Side-chain substitutions in a nanobody against a bacterial DUF4258 protein

The target is a bacterial DUF4258 domain-containing protein: MDCQNLVFSSHAIQQMFLRRISKNEVQAVVAYGEVIDQRPDDTPFPSYLLLYIVGGQPLHVVFSYDESTDTGYVVTAYIPDPRIWQDDFRTRR

The starting nanobody, numbered sequentially along its chain, is: QVQLVESGGALVQPGGSLRLSCAASGFTSGDYNMRWYRQAPGKEREWVAGIHIDDGATKYEDSVKGRFTISRDDARNTVYLQMNSLKPEDTAVYYCAKADWDENGRYNEYWGQGTQVTVSS

Co-folded model of the target and the binder:
């Protein structure tokens, strides 16, 4: 996903701190990640669940995109739980 | 437990105005997108308006643009829909909704019970 502006919500910043996920890692997920789930009808902006492996670690990022301003919003980021996700981390068990 | 409670629905004449309220409780995060839907008898529920919490950006269905305004009061955890220049085709049950992704990657939707708006002469 390419966007002119990337905004981190207060919630996302707090969760990234607690989970030791850096902005650089999230930026990599946004830039290079696979869309593994999406809600194109989400309002006011479509939302996406992105997956990327950074340094051998799978990361999920929830990303909301405002096309009119070319702005991406990082809603949250987390390490997918292998008890919930299959080994590819793109499909739930 | 997330709860959404709509209020403010009434019978009004065409050209009239109403303000709907949606009180939200049970949220553990301050970052949510809020939205209004409506469902007329015998029709599918349709999206009306949405507001993005981070920057307050709003979006509207074409048929209500310029007549309806969505807003929020973060201190009261309340979202409003100001409806002006009401038309008979605006008659519907109006629903407040919230949808977000949880920390397990699940997309969750929460709905109020609805408030009836009737526009009739």

All structures and changes in binding described here come from computation, not from measurement.

The first mutant combines D55R in CDR2 with Y107W in CDR3. Asp55 hydrogen-bonds to the target's Tyr73, while Tyr107 lies against target Arg39 and Asp42 and hydrogen-bonds to the latter. The pair is predicted to be neutral, so the starting design remains the current lead. Arg55 finds no lasting partner, and Trp107 keeps the packing without the hydrogen bond. New contacts from the binder's His52 and Ile53 may offset these losses.

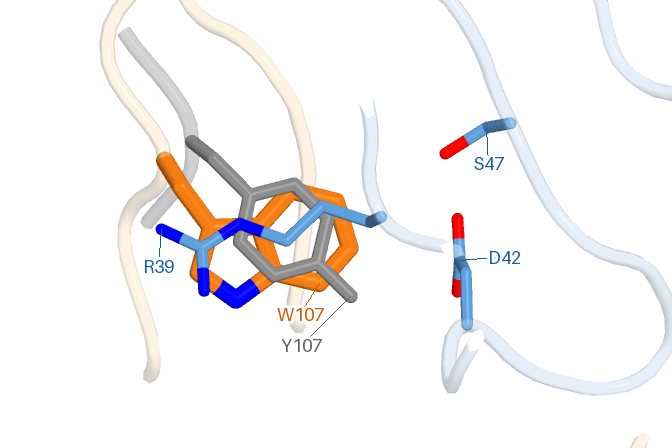
Y107W is shown with the old side chain in gray, the new one in orange, and target Arg39, Asp42 and Ser47 in blue. Each close-up shows one of several predicted models, with close polar atoms joined by dashes; the discussion ignores those that don't recur across predictions.

H52L replaces a CDR2 histidine that rests on the target's Pro44, Phe45 and Tyr73. This mutant ranks higher and becomes the current lead. Leu52 touches target Pro44 and Tyr73, although the binder's Asp55 loses its hydrogen bond. A patch of proline and aromatic rings probably suits a nonpolar leucine better than a polar imidazole.

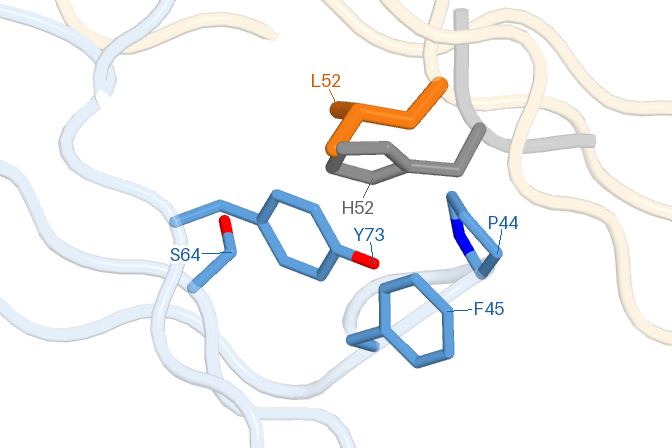
H52L is shown with target Pro44, Phe45, Ser64 and Tyr73.

In CDR1, R35Y changes an arginine that holds a target loop through a salt bridge to Asp42 and hydrogen bonds to Thr43. The predicted effect is strongly negative, and Arg35 stays. The mutant cannot be placed reliably on the target, so its contacts are unknown. Trading a flexible, positive side chain for a rigid, neutral ring beside an aspartate is a plausible cause.

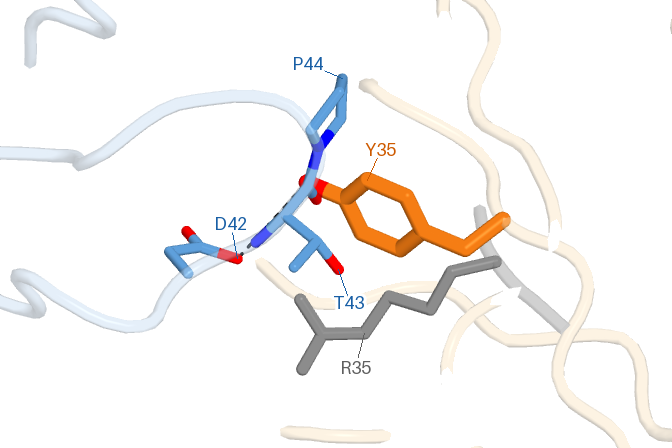
R35Y is shown with target Asp42, Thr43 and Pro44.

D55N removes the charge from a CDR2 residue that now only grazes the target's Val7 and Tyr73. The mutant is predicted to bind more tightly and takes over as the current lead. Asn55 settles against Tyr73, and elsewhere the binder's Tyr32 gains a hydrogen bond to target Asp42. A neutral amide likely costs less than a carboxylate to draw out of water and onto an aromatic ring.

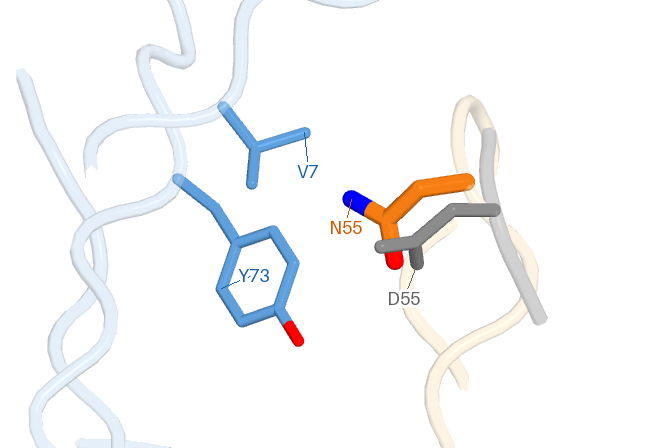
D55N is shown beside target Val7 and Tyr73.

The next mutant pairs N55G with E103D. Asn55 leans on the target's Tyr73, and Glu103 in CDR3 forms a salt bridge with Arg19 on a target helix. Together the substitutions are predicted to destabilize the complex, and neither is kept. Asp103 preserves the salt bridge and hydrogen-bonds to target Thr76, whereas Gly55 makes no consistent contact. Lost packing at position 55 may be responsible, but the two effects cannot be separated.

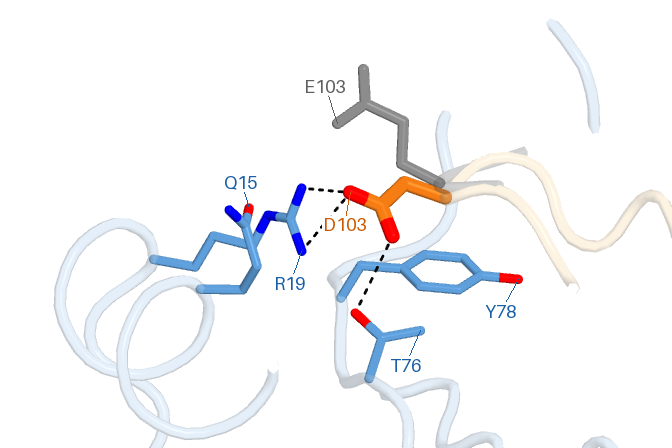
E103D is shown with target Gln15, Arg19, Thr76 and Tyr78.

R35K and D102E each conserve a charge. Arg35 engages the target's Asp42 and Thr43, while Asp102 in CDR3 just brushes target Tyr78. The combination is predicted to be beneficial, and both substitutions enter the current lead. Lys35 keeps the salt bridge, rests on Thr43 and hydrogen-bonds to its backbone, while Glu102 stays peripheral. The binder's Tyr32 also gains a hydrogen bond to the backbone of target Phe45. Lysine may let CDR1 sit more snugly, though neither substitution is tested alone.

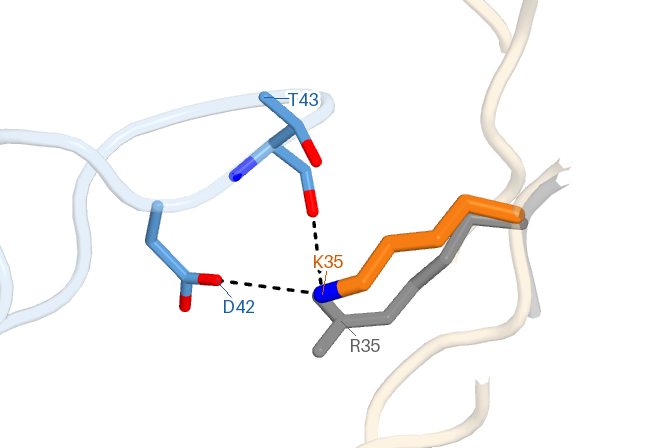
R35K is shown beside target Asp42 and Thr43.

L52M lengthens the CDR2 side chain that sits on the target's Pro44, Phe45 and Tyr73. It ranks lower than the current lead. Met52 reaches the same residues, but the binder's Tyr32 loses its hydrogen bonds to target Phe45 and Ser64. Shape, and not only hydrophobicity, appears to matter on this patch.

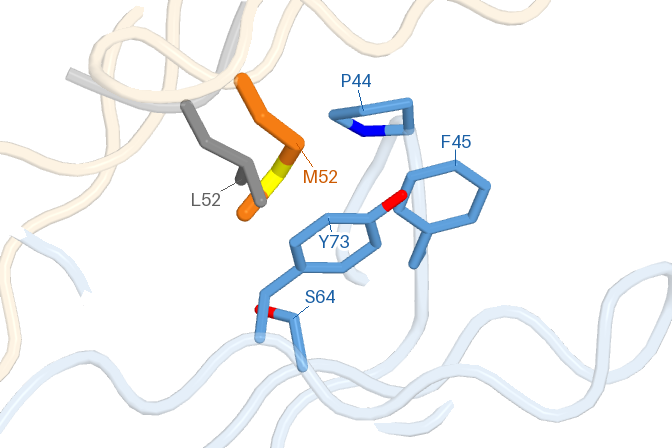
L52M is shown among target Pro44, Phe45, Ser64 and Tyr73.

Also in CDR2, D54S alters an aspartate that lies against the target's His11. Predicted binding is much weaker, so Asp54 is retained. Ser54 only skims target Ser9, and the binder's Tyr32 and Tyr37 lose hydrogen bonds to target Asp42 and Thr43, respectively. Serine may be too short to reach the histidine, and it lacks a charge that could complement that ring.

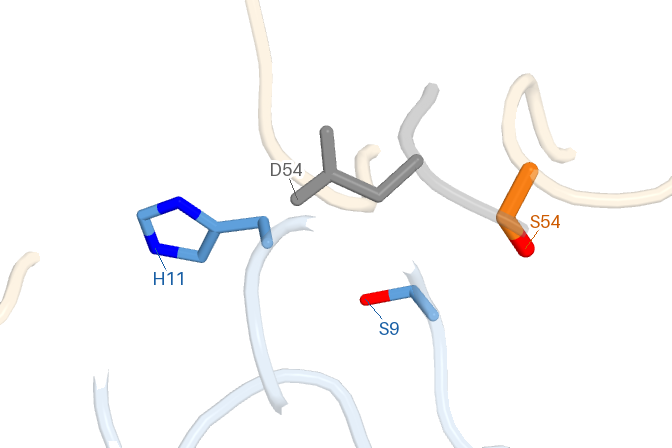
D54S is shown with target Ser9 and His11.

Y107W now comes on its own, replacing the tyrosine that contacts the target's Arg39 and hydrogen-bonds to its Asp42. The predicted effect is negative, and the current lead is unchanged. Trp107 hydrogen-bonds to target Asp37 and spreads over Arg39, Ser47, Tyr48 and Val62, but leaves Asp42. The binder's Tyr32 also lets go of target Phe45 and Ser64. The broader packing apparently fails to repay the polar contacts it displaces.

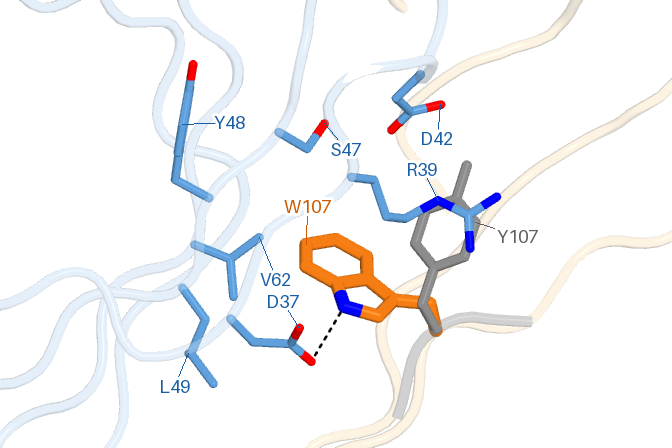
Y107W is shown with target residues including Asp37, Arg39, Asp42 and Ser47.

Another mutant joins Y32L in CDR1 to G50D in CDR2. Tyr32 hydrogen-bonds to the target's Asp42, Ser64 and Phe45 backbone, while Gly50 makes only glancing contact with target Pro44. This pair ranks far lower and is dropped. Leu32 has no stable contact, Asp50 presses against target Thr43 and Pro44, and the binder's Asn33 and Tyr37 lose contacts with that loop. Either the missing tyrosine or crowding by the aspartate could account for the result.

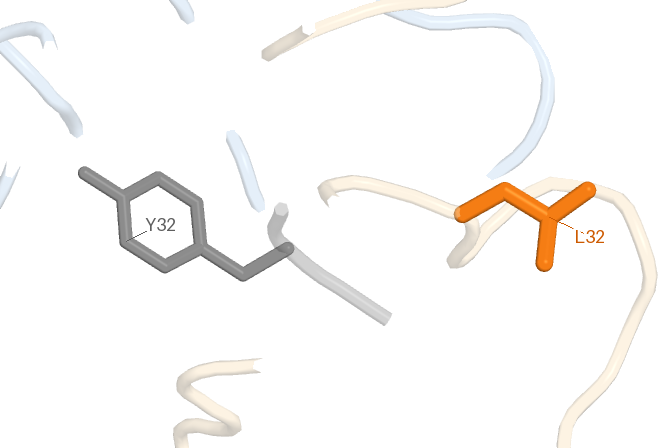
Y32L is shown with the old binder laid onto the new pose, and no target residue is near enough to be drawn.

Y107M puts a flexible thioether in place of the ring that meets the target's Arg39 and Asp42. The substitution is predicted to be strongly deleterious, and Tyr107 stays. Met107 touches only Arg39. Taken with the tryptophan mutants, this suggests that the site favors both an aromatic ring and a hydroxyl able to reach Asp42.

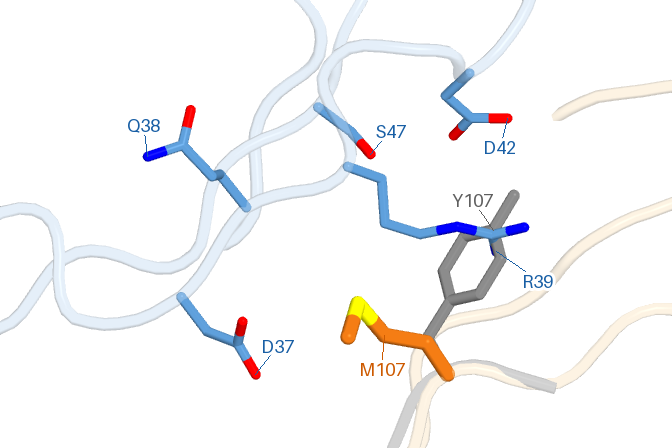
Y107M is shown with target Asp37, Gln38, Arg39, Asp42 and Ser47.

In CDR3, N104W enlarges a residue that touches the target's Ile84 and hydrogen-bonds through its backbone to target Arg92. The mutant is predicted to bind far more weakly and is set aside. The pose shifts, with Trp104 contacting a broad target surface that includes Asp37, Ser47, Leu49 and Val62, where the binder's Trp101 sits in the current lead. The binder's Tyr32 loses hydrogen bonds as well. The large ring probably gains its contacts at the expense of the overall fit.

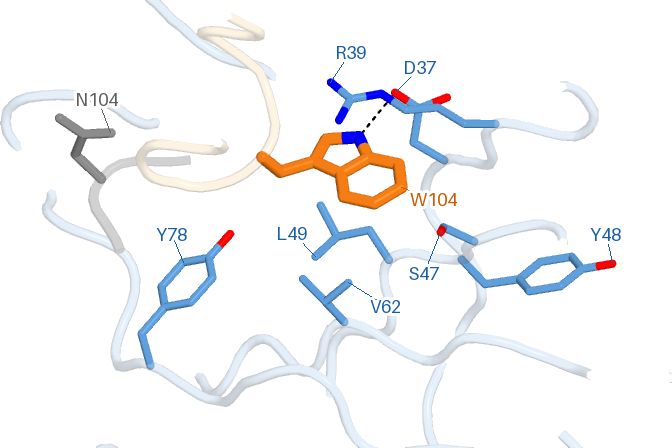
N104W is shown with the old binder laid onto the new pose, near target Asp37, Arg39, Ser47, Leu49 and Val62.

L52V shortens the leucine lying on the target's Pro44, Phe45 and Tyr73. It is predicted to destabilize the complex, so leucine remains. Val52 keeps these neighbors, yet the binder's Tyr32 again loses its hydrogen bonds to target Phe45 and Ser64. Since histidine, methionine and valine all trail leucine, its particular length and branching may set the spacing for nearby contacts.

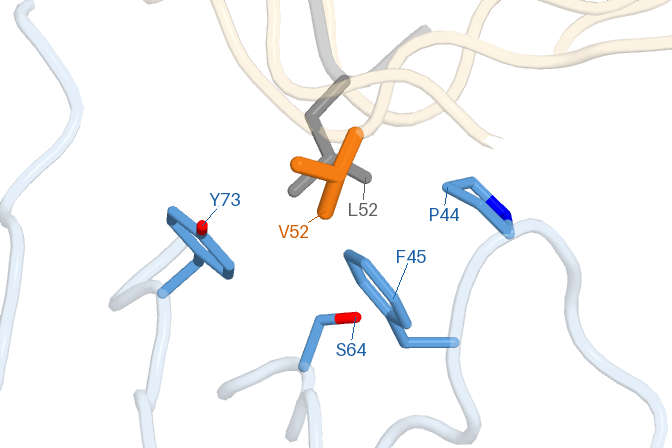
L52V is shown with target Pro44, Phe45, Ser64 and Tyr73.

K59R and N104I are made together. Lys59 in CDR2 lies along the target's Pro44 and Phe45, and Asn104 meets target Ile84 and Arg92. The predicted effect is large and negative, and neither is carried forward. Both new residues keep the old contacts, so the local picture does not explain the drop. Loosening of the binder's Tyr32 may contribute, though it also occurs in mutants with milder penalties.

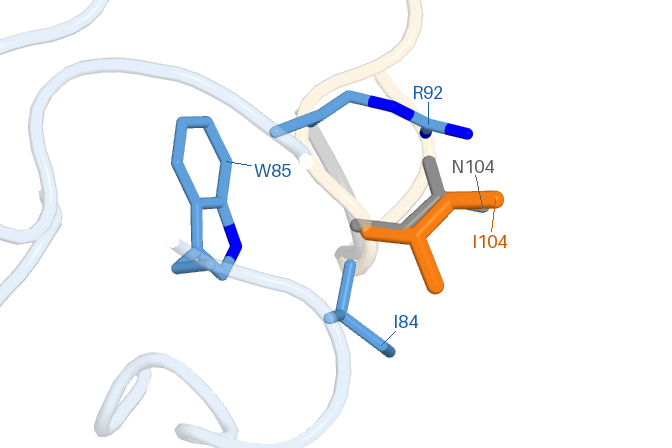
N104I is shown beside target Ile84, Trp85 and Arg92.

N104D with R106G changes the charges near the target's Arg92, which hydrogen-bonds to the backbone of the binder's Asn104 and lies close to its positively charged Arg106. The mutant ranks about level with the current lead, which is kept. Asp104 adds a salt bridge to Arg92, and Gly106 removes the like-charge pairing. These apparent gains may be cancelled by lost packing or a more flexible loop.

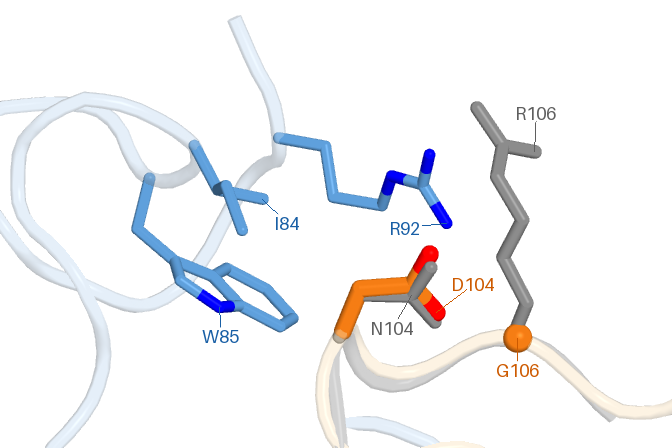
N104D and R106G are shown with target Ile84, Trp85 and Arg92.

G50I adds a branched side chain where the CDR2 glycine scarcely reaches the target's Pro44. It is predicted to destabilize the complex severely and is not adopted. No dependable pose emerges from which to read contacts. Both mutants with a side chain at position 50 fare badly, which suggests that the target loop needs this space.

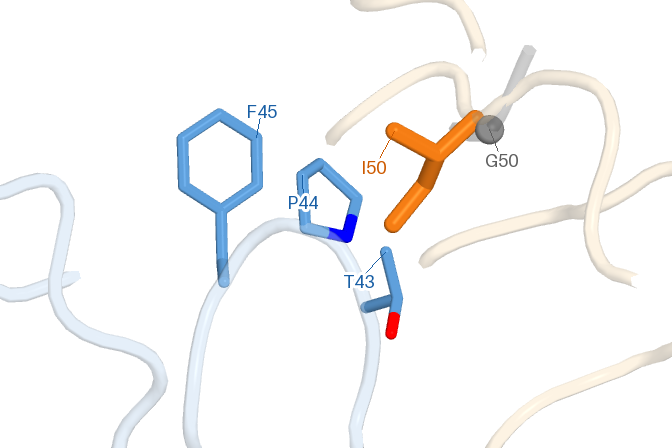
G50I is shown with target Thr43, Pro44 and Phe45.

The best design overall carries R35K, H52L, D55N and D102E, and it ranks far higher than the start, with a confidently predicted interface: QVQLVESGGALVQPGGSLRLSCAASGFTSGDYNMKWYRQAPGKEREWVAGILIDNGATKYEDSVKGRFTISRDDARNTVYLQMNSLKPEDTAVYYCAKADWEENGRYNEYWGQGTQVTVSS

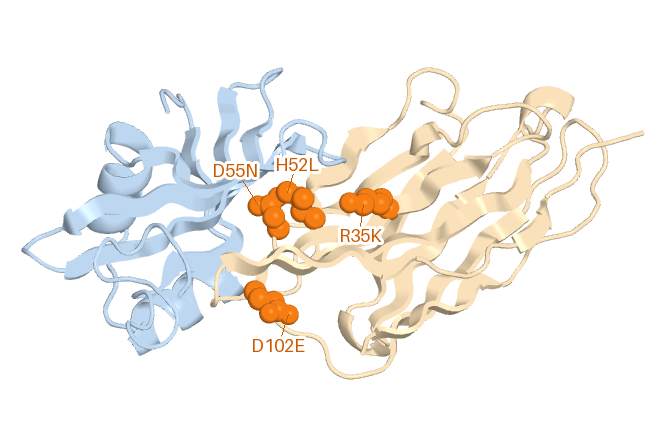
The whole complex is shown with the target in pale blue, the binder in pale orange, and the side chains that differ from the start as orange spheres.

The predictions favor a binder that surrounds the target's stretch from Asp42 to Phe45. On the polar side, they favor a positive side chain at binder position 35, lysine in the best design, and hydrogen-bonding tyrosines at 32, 37 and 107. Against target Pro44, Phe45 and Tyr73, they prefer leucine at binder position 52 with a neutral asparagine at 55, while aspartate at 54 meets target His11. In CDR3, Trp101 covers target Leu49 and Val62 and Glu103 pairs with target Arg19, although neither is varied alone.

The predictions disfavor adding bulk at binder positions 50 and 104, placing tyrosine at 35, shrinking Asp54 to serine, and exchanging Leu52 or Tyr107 for the other hydrophobic residues tried. Many lower-ranked mutants also disturb the binder's Tyr32, so a new contact is best judged together with what it costs elsewhere in the interface.